# Designing a minibinder for a Prevotella helicase-associated domain

The starting design is a helical minibinder of 94 residues that the prediction cannot place reliably on its target, a helicase-associated domain-containing protein from an unclassified Prevotella.

Target sequence: MARNREESWDAMYQLAVAYVMEHHQMPAKSNKEYANILNWWKYNRKKYNQGTLNNSHAEKLIELSKMRTIHELH

Starting binder: GFLRIVSKIRELFKEKAKGNEEMAEIAAEIGIKFLKKIKKKIAKMSLDDLADEAYEFLSEVKKNLKGYKGYIKFAKDAAVVYYENLKELKKEKQ

The predicted pose of the binder on its target:
């Protein structure tokens, strides 16, 4: 049984939050263990910058970005 | 250009290191190495790309300075300095 897209998005969001709360940054490019978090972040940031991310997801990305040492989200 | 940004980074890292010359020099060598990798393409990099590079720099500095007194705060401060100077270099190359 496939998880719906919203549940999958939220699952990745929760993983990203846990990582950033602990490390205050997204995983490094060389971190193969957490590459899924980094790839998820880059994909959603692209959609945010294009204006194609829904408002609920955009708000979550902003809050996630604020937890990082360098907050750069347009 | 490039050499001016390198000089500026060295000076600012010394300020952030608060007299720990070894921390400042290690961070500067890492920053210069990373700058050399991106200098030809920096004009075409987005601000998001520059922030990603600053986080790679932060990760590398923390790894190389583990054990120094105050290294985590210094690494974060240095990463902010590095990011601001990447933006300046990008602007000069456009």
């Amino acid at each position: 049984m496939a998880r719906n897209r919203e549940e999958s998005w939220d699952a990745m969001y929760q993983l990203a939050v846990a990582y950033v709360m602990e490390h205050h940054q997204m995983p490094a490019k060389s971190n193969k263990e957490y590459a899924n978090i980094l790839n998820w972040w880059k994909y959603n940031r692209k959609k945010y910058n294009q204006g194609t991310l829904n408002n609920s997801h955009a708000e979550k990305l902003i809050e996630l970005s604020k937890m990082r040492t360098i907050h750069e989200l347009h | 250009g490039f050499l001016r940004i390198v000089s500026k980074i060295r000076e600012l890292f010394k300020e952030k290191a608060k007299g720990n010359e070894e921390m400042a020099e290690i961070a500067a060598e890492i920053g210069i190495k990373f700058l050399k990798k991106i200098k030809k393409k920096i004009a075409k990099m987005s601000l998001d790309d520059l922030a990603d590079e600053a986080y790679e720099f932060l990760s590398e500095v923390k790894k190389n300075l583990k054990g120094y007194k105050g290294y985590i705060k210094f690494a974060k401060d240095a990463a902010v300095v590095y990011y601001e100077n990447l933006k300046e270099l990008k602007k000069e190359k456009q």

All structures and effects on binding here are computed estimates, not measurements. Each variant is compared with the baseline, the best design so far. Residues are the binder's unless marked as the target's.

## D48→R/A54→G/A79→P

What follows from reversing a charge and trimming an alanine in helix 3, with proline in helix 4?

Prediction: The variant ranks lower and remains unplaced. Glycine and proline may weaken the helices.

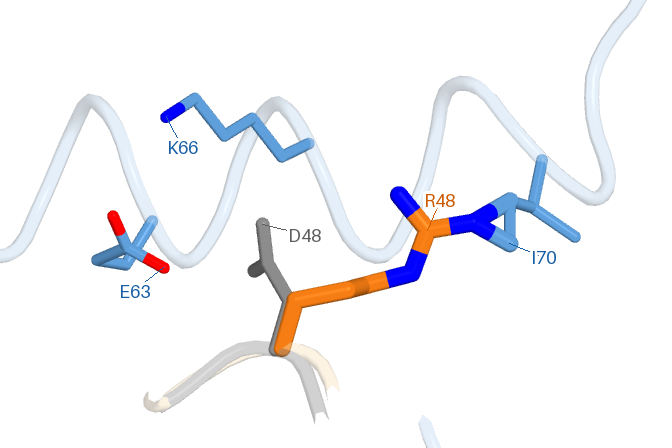
D48→R, with the old binder overlaid on the new pose, near target E63, K66 and I70 (old side chain gray, new orange, target blue). In every panel, a dashed line is a polar contact in that particular model; a bond that most other predictions lack is treated as absent in the text.

## D48→E/K76→I/A79→I

How about a longer acid in helix 3 and isoleucines in helix 4?

Prediction: This comes out behind, with no dependable interface to explain why.

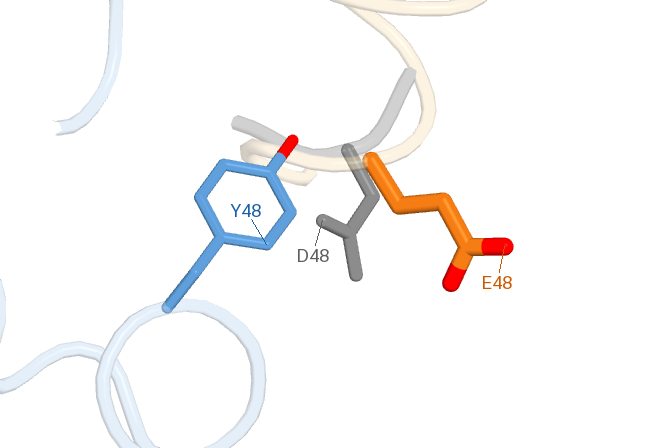
D48→E near target Y48, with the old binder overlaid on the new pose.

## E56→A

What if helix 3 gives up an acid for alanine?

Prediction: A weaker binder is expected, although alanine suits helices. The docking stays uncertain.

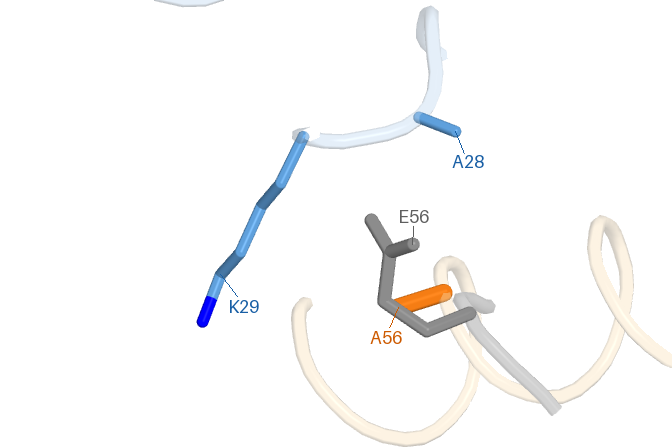
E56→A with target A28 and K29.

## D52→R/Y55→H/K62→H

What do an arginine and two histidines do for helix 3?

Prediction: They rank lower together, and no trustworthy contacts emerge.

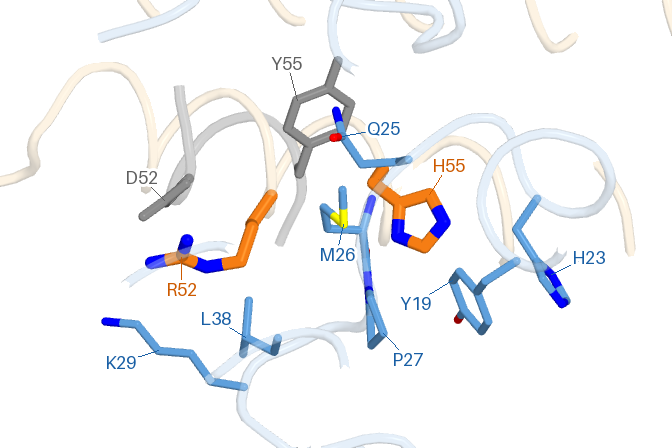
Y55→H and D52→R with target Y19, H23, Q25, M26, P27, K29 and L38.

## E53→P/E56→F/S59→G

How does helix 3 respond to proline, phenylalanine and glycine?

Prediction: The set is damaging, and the binder still has no clear position. Lost acids or a disturbed helix could be responsible.

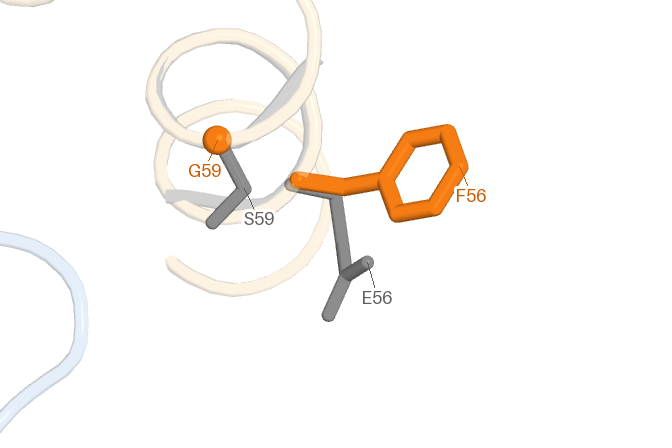
E56→F and S59→G, with the old binder overlaid on the new pose and no target residue close enough to draw.

## A51→E/Y55→D/K62→R

What happens when helix 3 gains two acids and swaps lysine for arginine?

Prediction: The variant ranks far higher and becomes the baseline. The binder now docks in a defined way. E51 forms salt bridges with target R45 and R68, lies against target I70 and hydrogen-bonds to the backbone of target E72. D55 makes a backbone hydrogen bond with target Q25, while R62 rests on target H23 and bonds to its backbone.

Acids plausibly suit this arginine-bearing surface, though the gain belongs to the three mutations together.

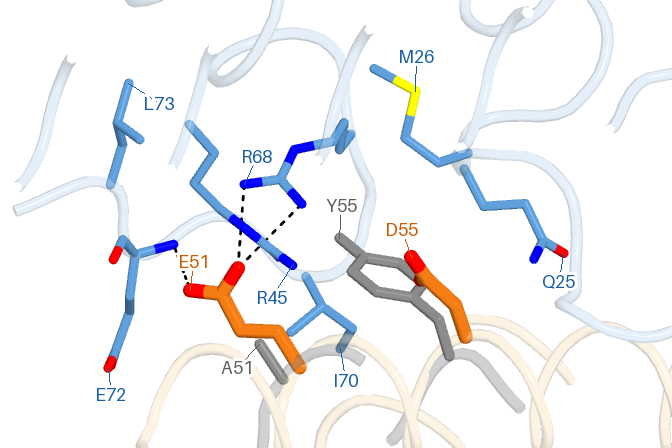
Y55→D and A51→E with target Q25, M26, R45, R68, I70, E72 and L73.

## L58→N

What does a polar amide do in place of this helix 3 leucine?

Prediction: It strongly destabilizes the complex. L58 nestles against target Q25 and T69, whereas N58 hydrogen-bonds to Q25 and leaves T69. Despite new contacts from D55 and E56, the binder loses the E51 bridge to target R45, the A54 contact with target I70 and the K76 contact with target H24. Leucine's nonpolar bulk probably helps seat the helix.

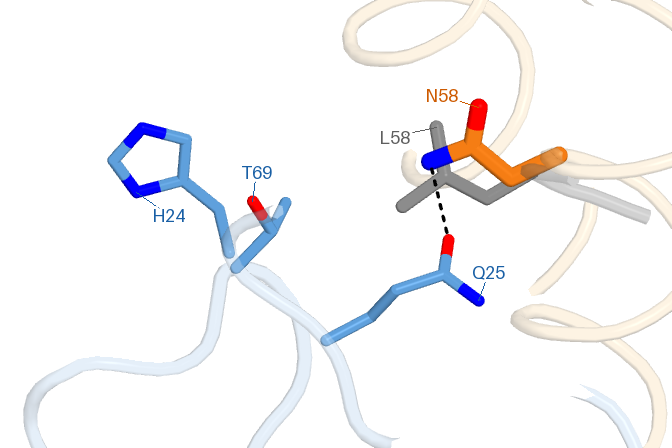
L58→N with target H24, Q25 and T69.

## D48→T/D52→G/E56→R

What if three helix 3 acids become threonine, glycine and arginine?

Prediction: A much weaker binder is expected, and the docking becomes unreliable. In the baseline, D48 and D52 pair with target R45, D48 also hydrogen-bonds to target N49, and E56 lies along target A28 and K29. Stripping acids from a basic surface, and adding a positive charge, is the likely cost.

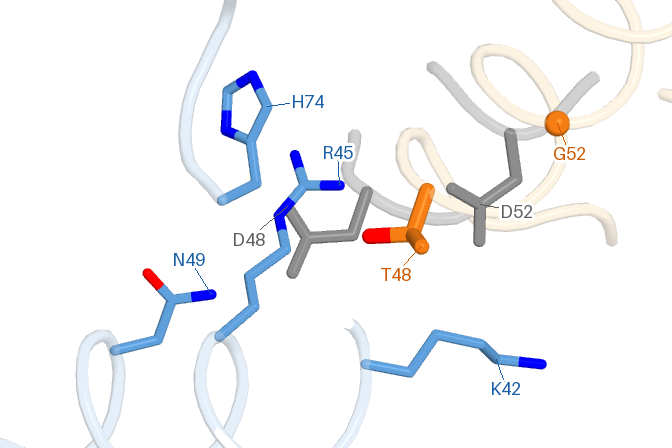
D48→T and D52→G with target K42, R45, N49 and H74.

## Y83→L

How does leucine compare with tyrosine in helix 4?

Prediction: It comes out far behind. Y83 covers target I70 and E72 and hydrogen-bonds to E72. Leucine keeps only the I70 contact, suggesting that tyrosine's reach and hydroxyl matter.

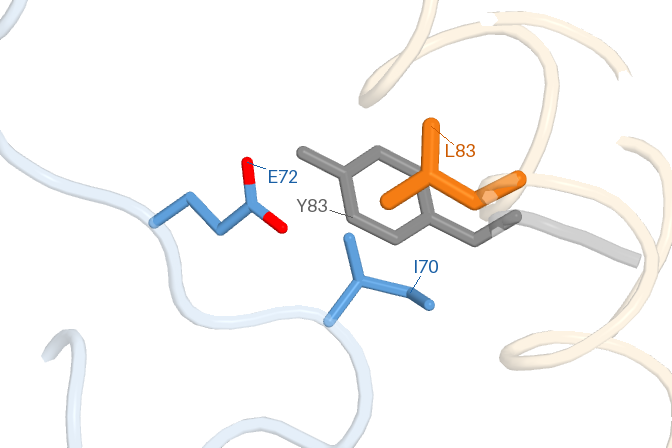
Y83→L with target I70 and E72.

## D55→M

What about a flexible, nonpolar side chain at position 55 of helix 3?

Prediction: Methionine is highly damaging, leaving the binder without a settled position. D55's backbone hydrogen bond with target Q25 does not explain such side-chain dependence. Its charge or small size may matter.

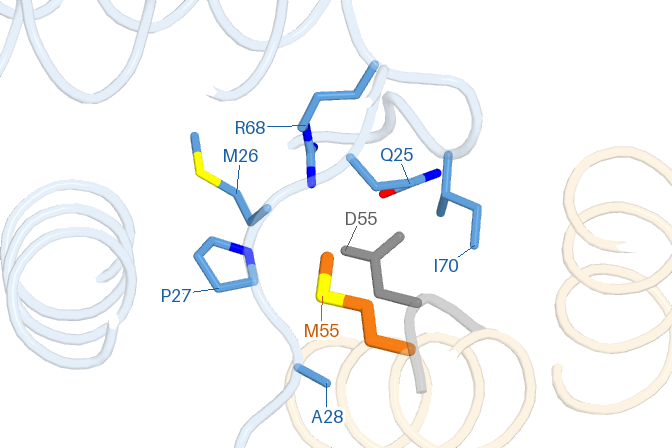
D55→M with target Q25, M26, P27, A28, R68 and I70.

## K76→E

What does reversing a charge in helix 4 do?

Prediction: The mutation is advantageous and joins the baseline. K76 leans on target H24 and T69. E76 leaves T69 but keeps H24, adding a hydrogen bond to it. Elsewhere, E56 gains hydrogen bonds to target S30, and R62 to target Q25. Glutamate can accept a bond from histidine and may better complement the target's basic character.

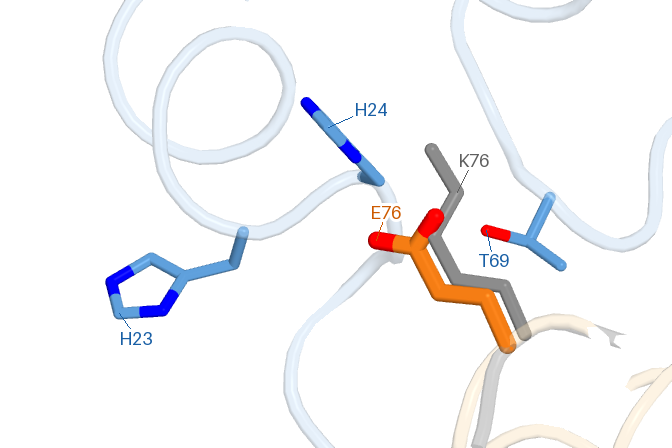
K76→E with target H23, H24 and T69.

## D48→N/E51→A/R62→Q

How does helix 3 fare with three charges neutralized?

Prediction: The variant ranks lower. N48 still touches target R45 and bonds to the backbone of target H74, but lacks D48's salt bridge and its bond to target N49. A51 forfeits the bridges to target R45 and R68. Q62 only grazes target Q25, losing arginine's bonds there and to target H23. The E53 bridge to target K29 and E56's bonds to target S30 also disappear, so no single loss can be blamed.

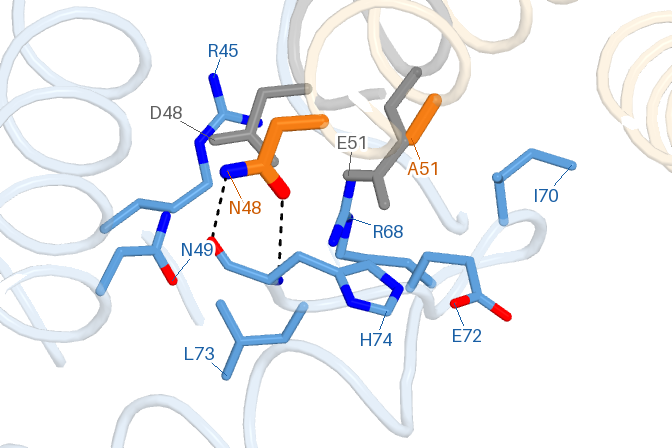
E51→A and D48→N with target R45, N49, R68, I70, E72, L73 and H74.

## D48→V/E56→G/E76→D

What if helix 3 trades two acids for valine and glycine while helix 4 shortens another?

Prediction: The complex is greatly destabilized. V48 meets target K42 instead of R45 and N49. G56 loses glutamate's hold on target K29 and S30, and D76 bonds to target T69 rather than H24. D52 switches its salt bridge from target R45 to K42, while E51 leaves target E72. Together, the mutations seem to shift the binder off its anchors.

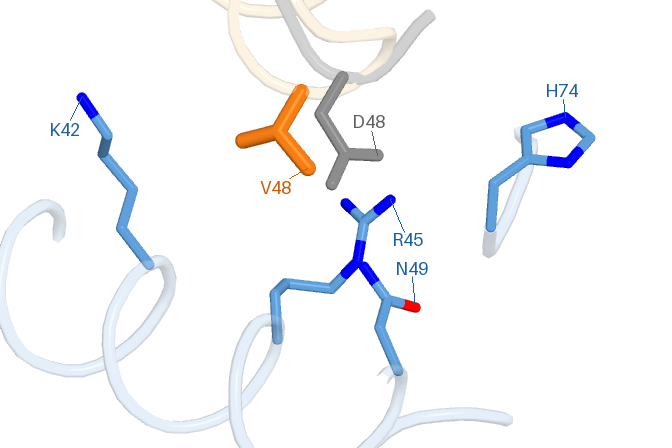
D48→V with target K42, R45, N49 and H74.

## L58→G

What happens with no side chain at position 58 of helix 3?

Prediction: Glycine comes out behind. It scarcely reaches target Q25 and loses T69. D55 moves against target Q25 and V80 against target T69, but E51 slips from target I70 and E72. As with asparagine, losing leucine appears to unsettle neighboring contacts.

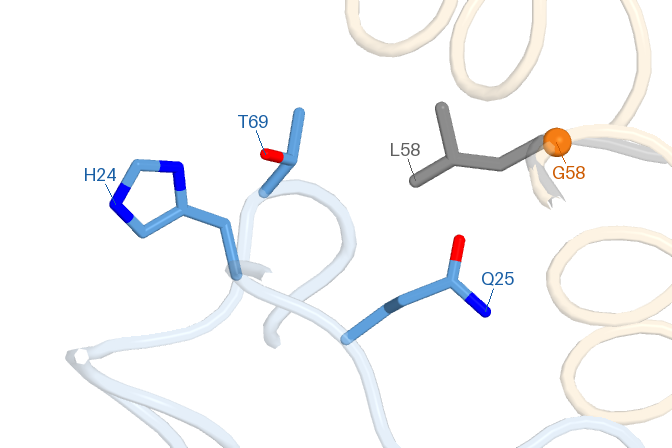
L58→G with target H24, Q25 and T69.

## D48→N/E56→K/Y83→T

What comes of an amide and a lysine in helix 3, plus threonine in helix 4?

Prediction: This ranks far lower and cannot be docked with confidence. The replaced residues hold target R45 and N49, K29 and S30, and I70 and E72, respectively. K56 might also repel target K29, though the effects cannot be separated.

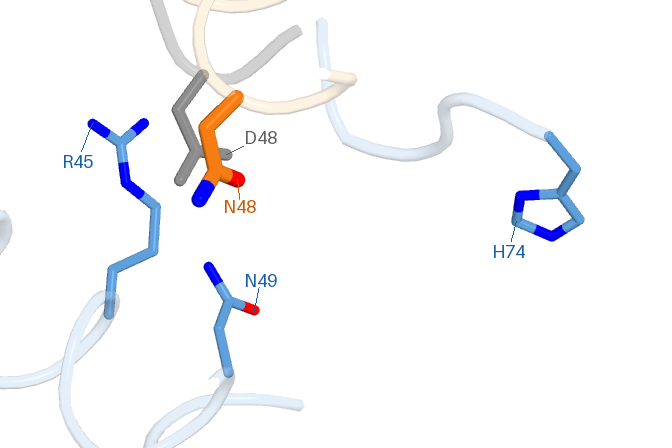
D48→N with target R45, N49 and H74.

## Y83→D

How does an acid behave at position 83 of helix 4?

Prediction: Aspartate gives a weaker binder. It still touches target I70, but replaces tyrosine's hydrogen bond to target E72 with a nearby like charge. E51 loses its bond to that residue's backbone, although E84 no longer sits close to the same negative charge. Both this and leucine point to the value of tyrosine's contact with target E72.

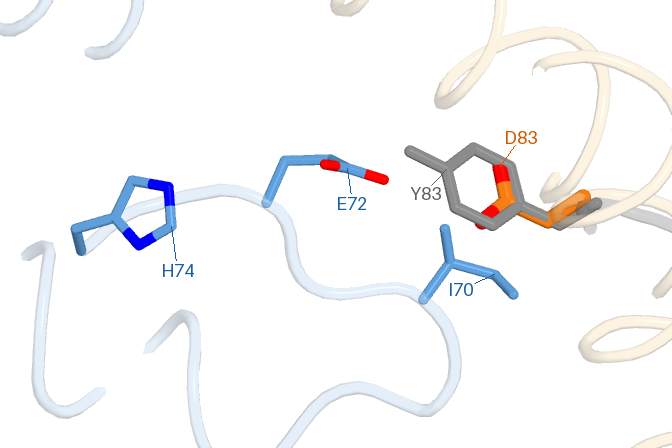
Y83→D with target I70, E72 and H74.

## D55→Y/L58→K/R62→K

What if positions 55 and 62 regain their starting residues, with lysine between them in helix 3?

Prediction: The combination is severely damaging, and the binder's placement becomes uncertain. The baseline's contacts from these positions to target H23, Q25 and T69 are no longer supported. This fits the single mutations at 55 and 58, but does not isolate position 62.

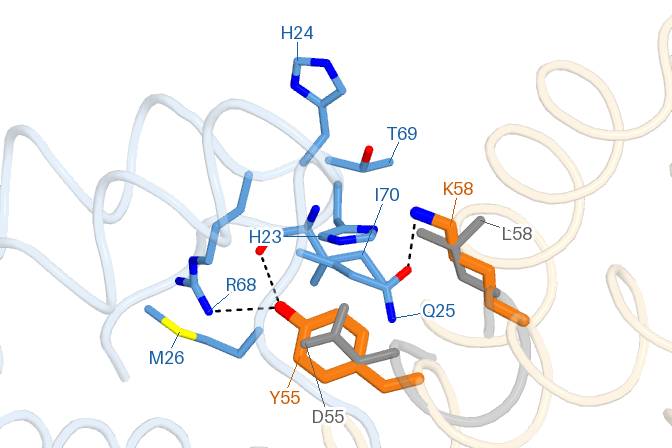
D55→Y and L58→K with target H23, H24, Q25, M26, R68, T69 and I70.

## What the target wants

The best design carries A51→E/Y55→D/K62→R/K76→E. It ranks far higher than the start and has a confidently predicted interface.

Final binder: GFLRIVSKIRELFKEKAKGNEEMAEIAAEIGIKFLKKIKKKIAKMSLDDLEDEADEFLSEVRKNLKGYKGYIKFAEDAAVVYYENLKELKKEKQ

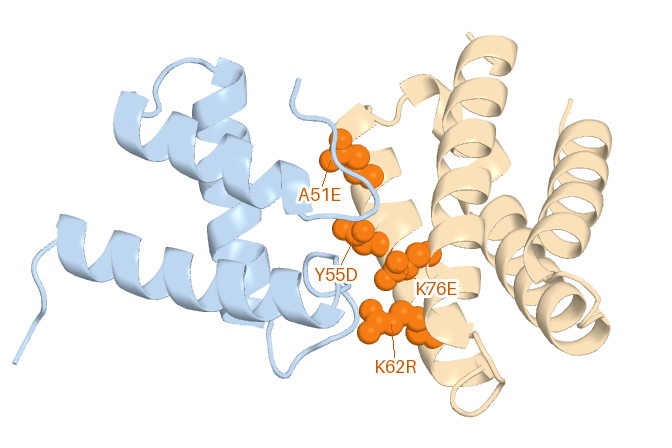
The final complex, with the target pale blue, the binder pale orange and side chains that differ from the start as orange spheres.

The predictions favor an acidic face on helix 3. D48, E51 and D52 gather around target R45, E51 also reaches target R68, and E53 and E56 engage the target's K29–S30 loop. R62 bonds to target H23 and Q25. Evidence for these positions comes mostly from combined mutations.

Single mutations give clearer preferences: aspartate over methionine at 55, leucine at 58 against target Q25 and T69, glutamate over lysine at 76 beside target H24, and tyrosine at 83 across target I70 and E72. A54 also fits against target I70.

The predictions disfavor stripping or reversing the helix 3 acids, and putting small or polar residues at 58. Negative charge has to be placed with care: near target E72, which pairs with K87 and already has E84 close by, the model prefers tyrosine's hydrogen bond to another acid.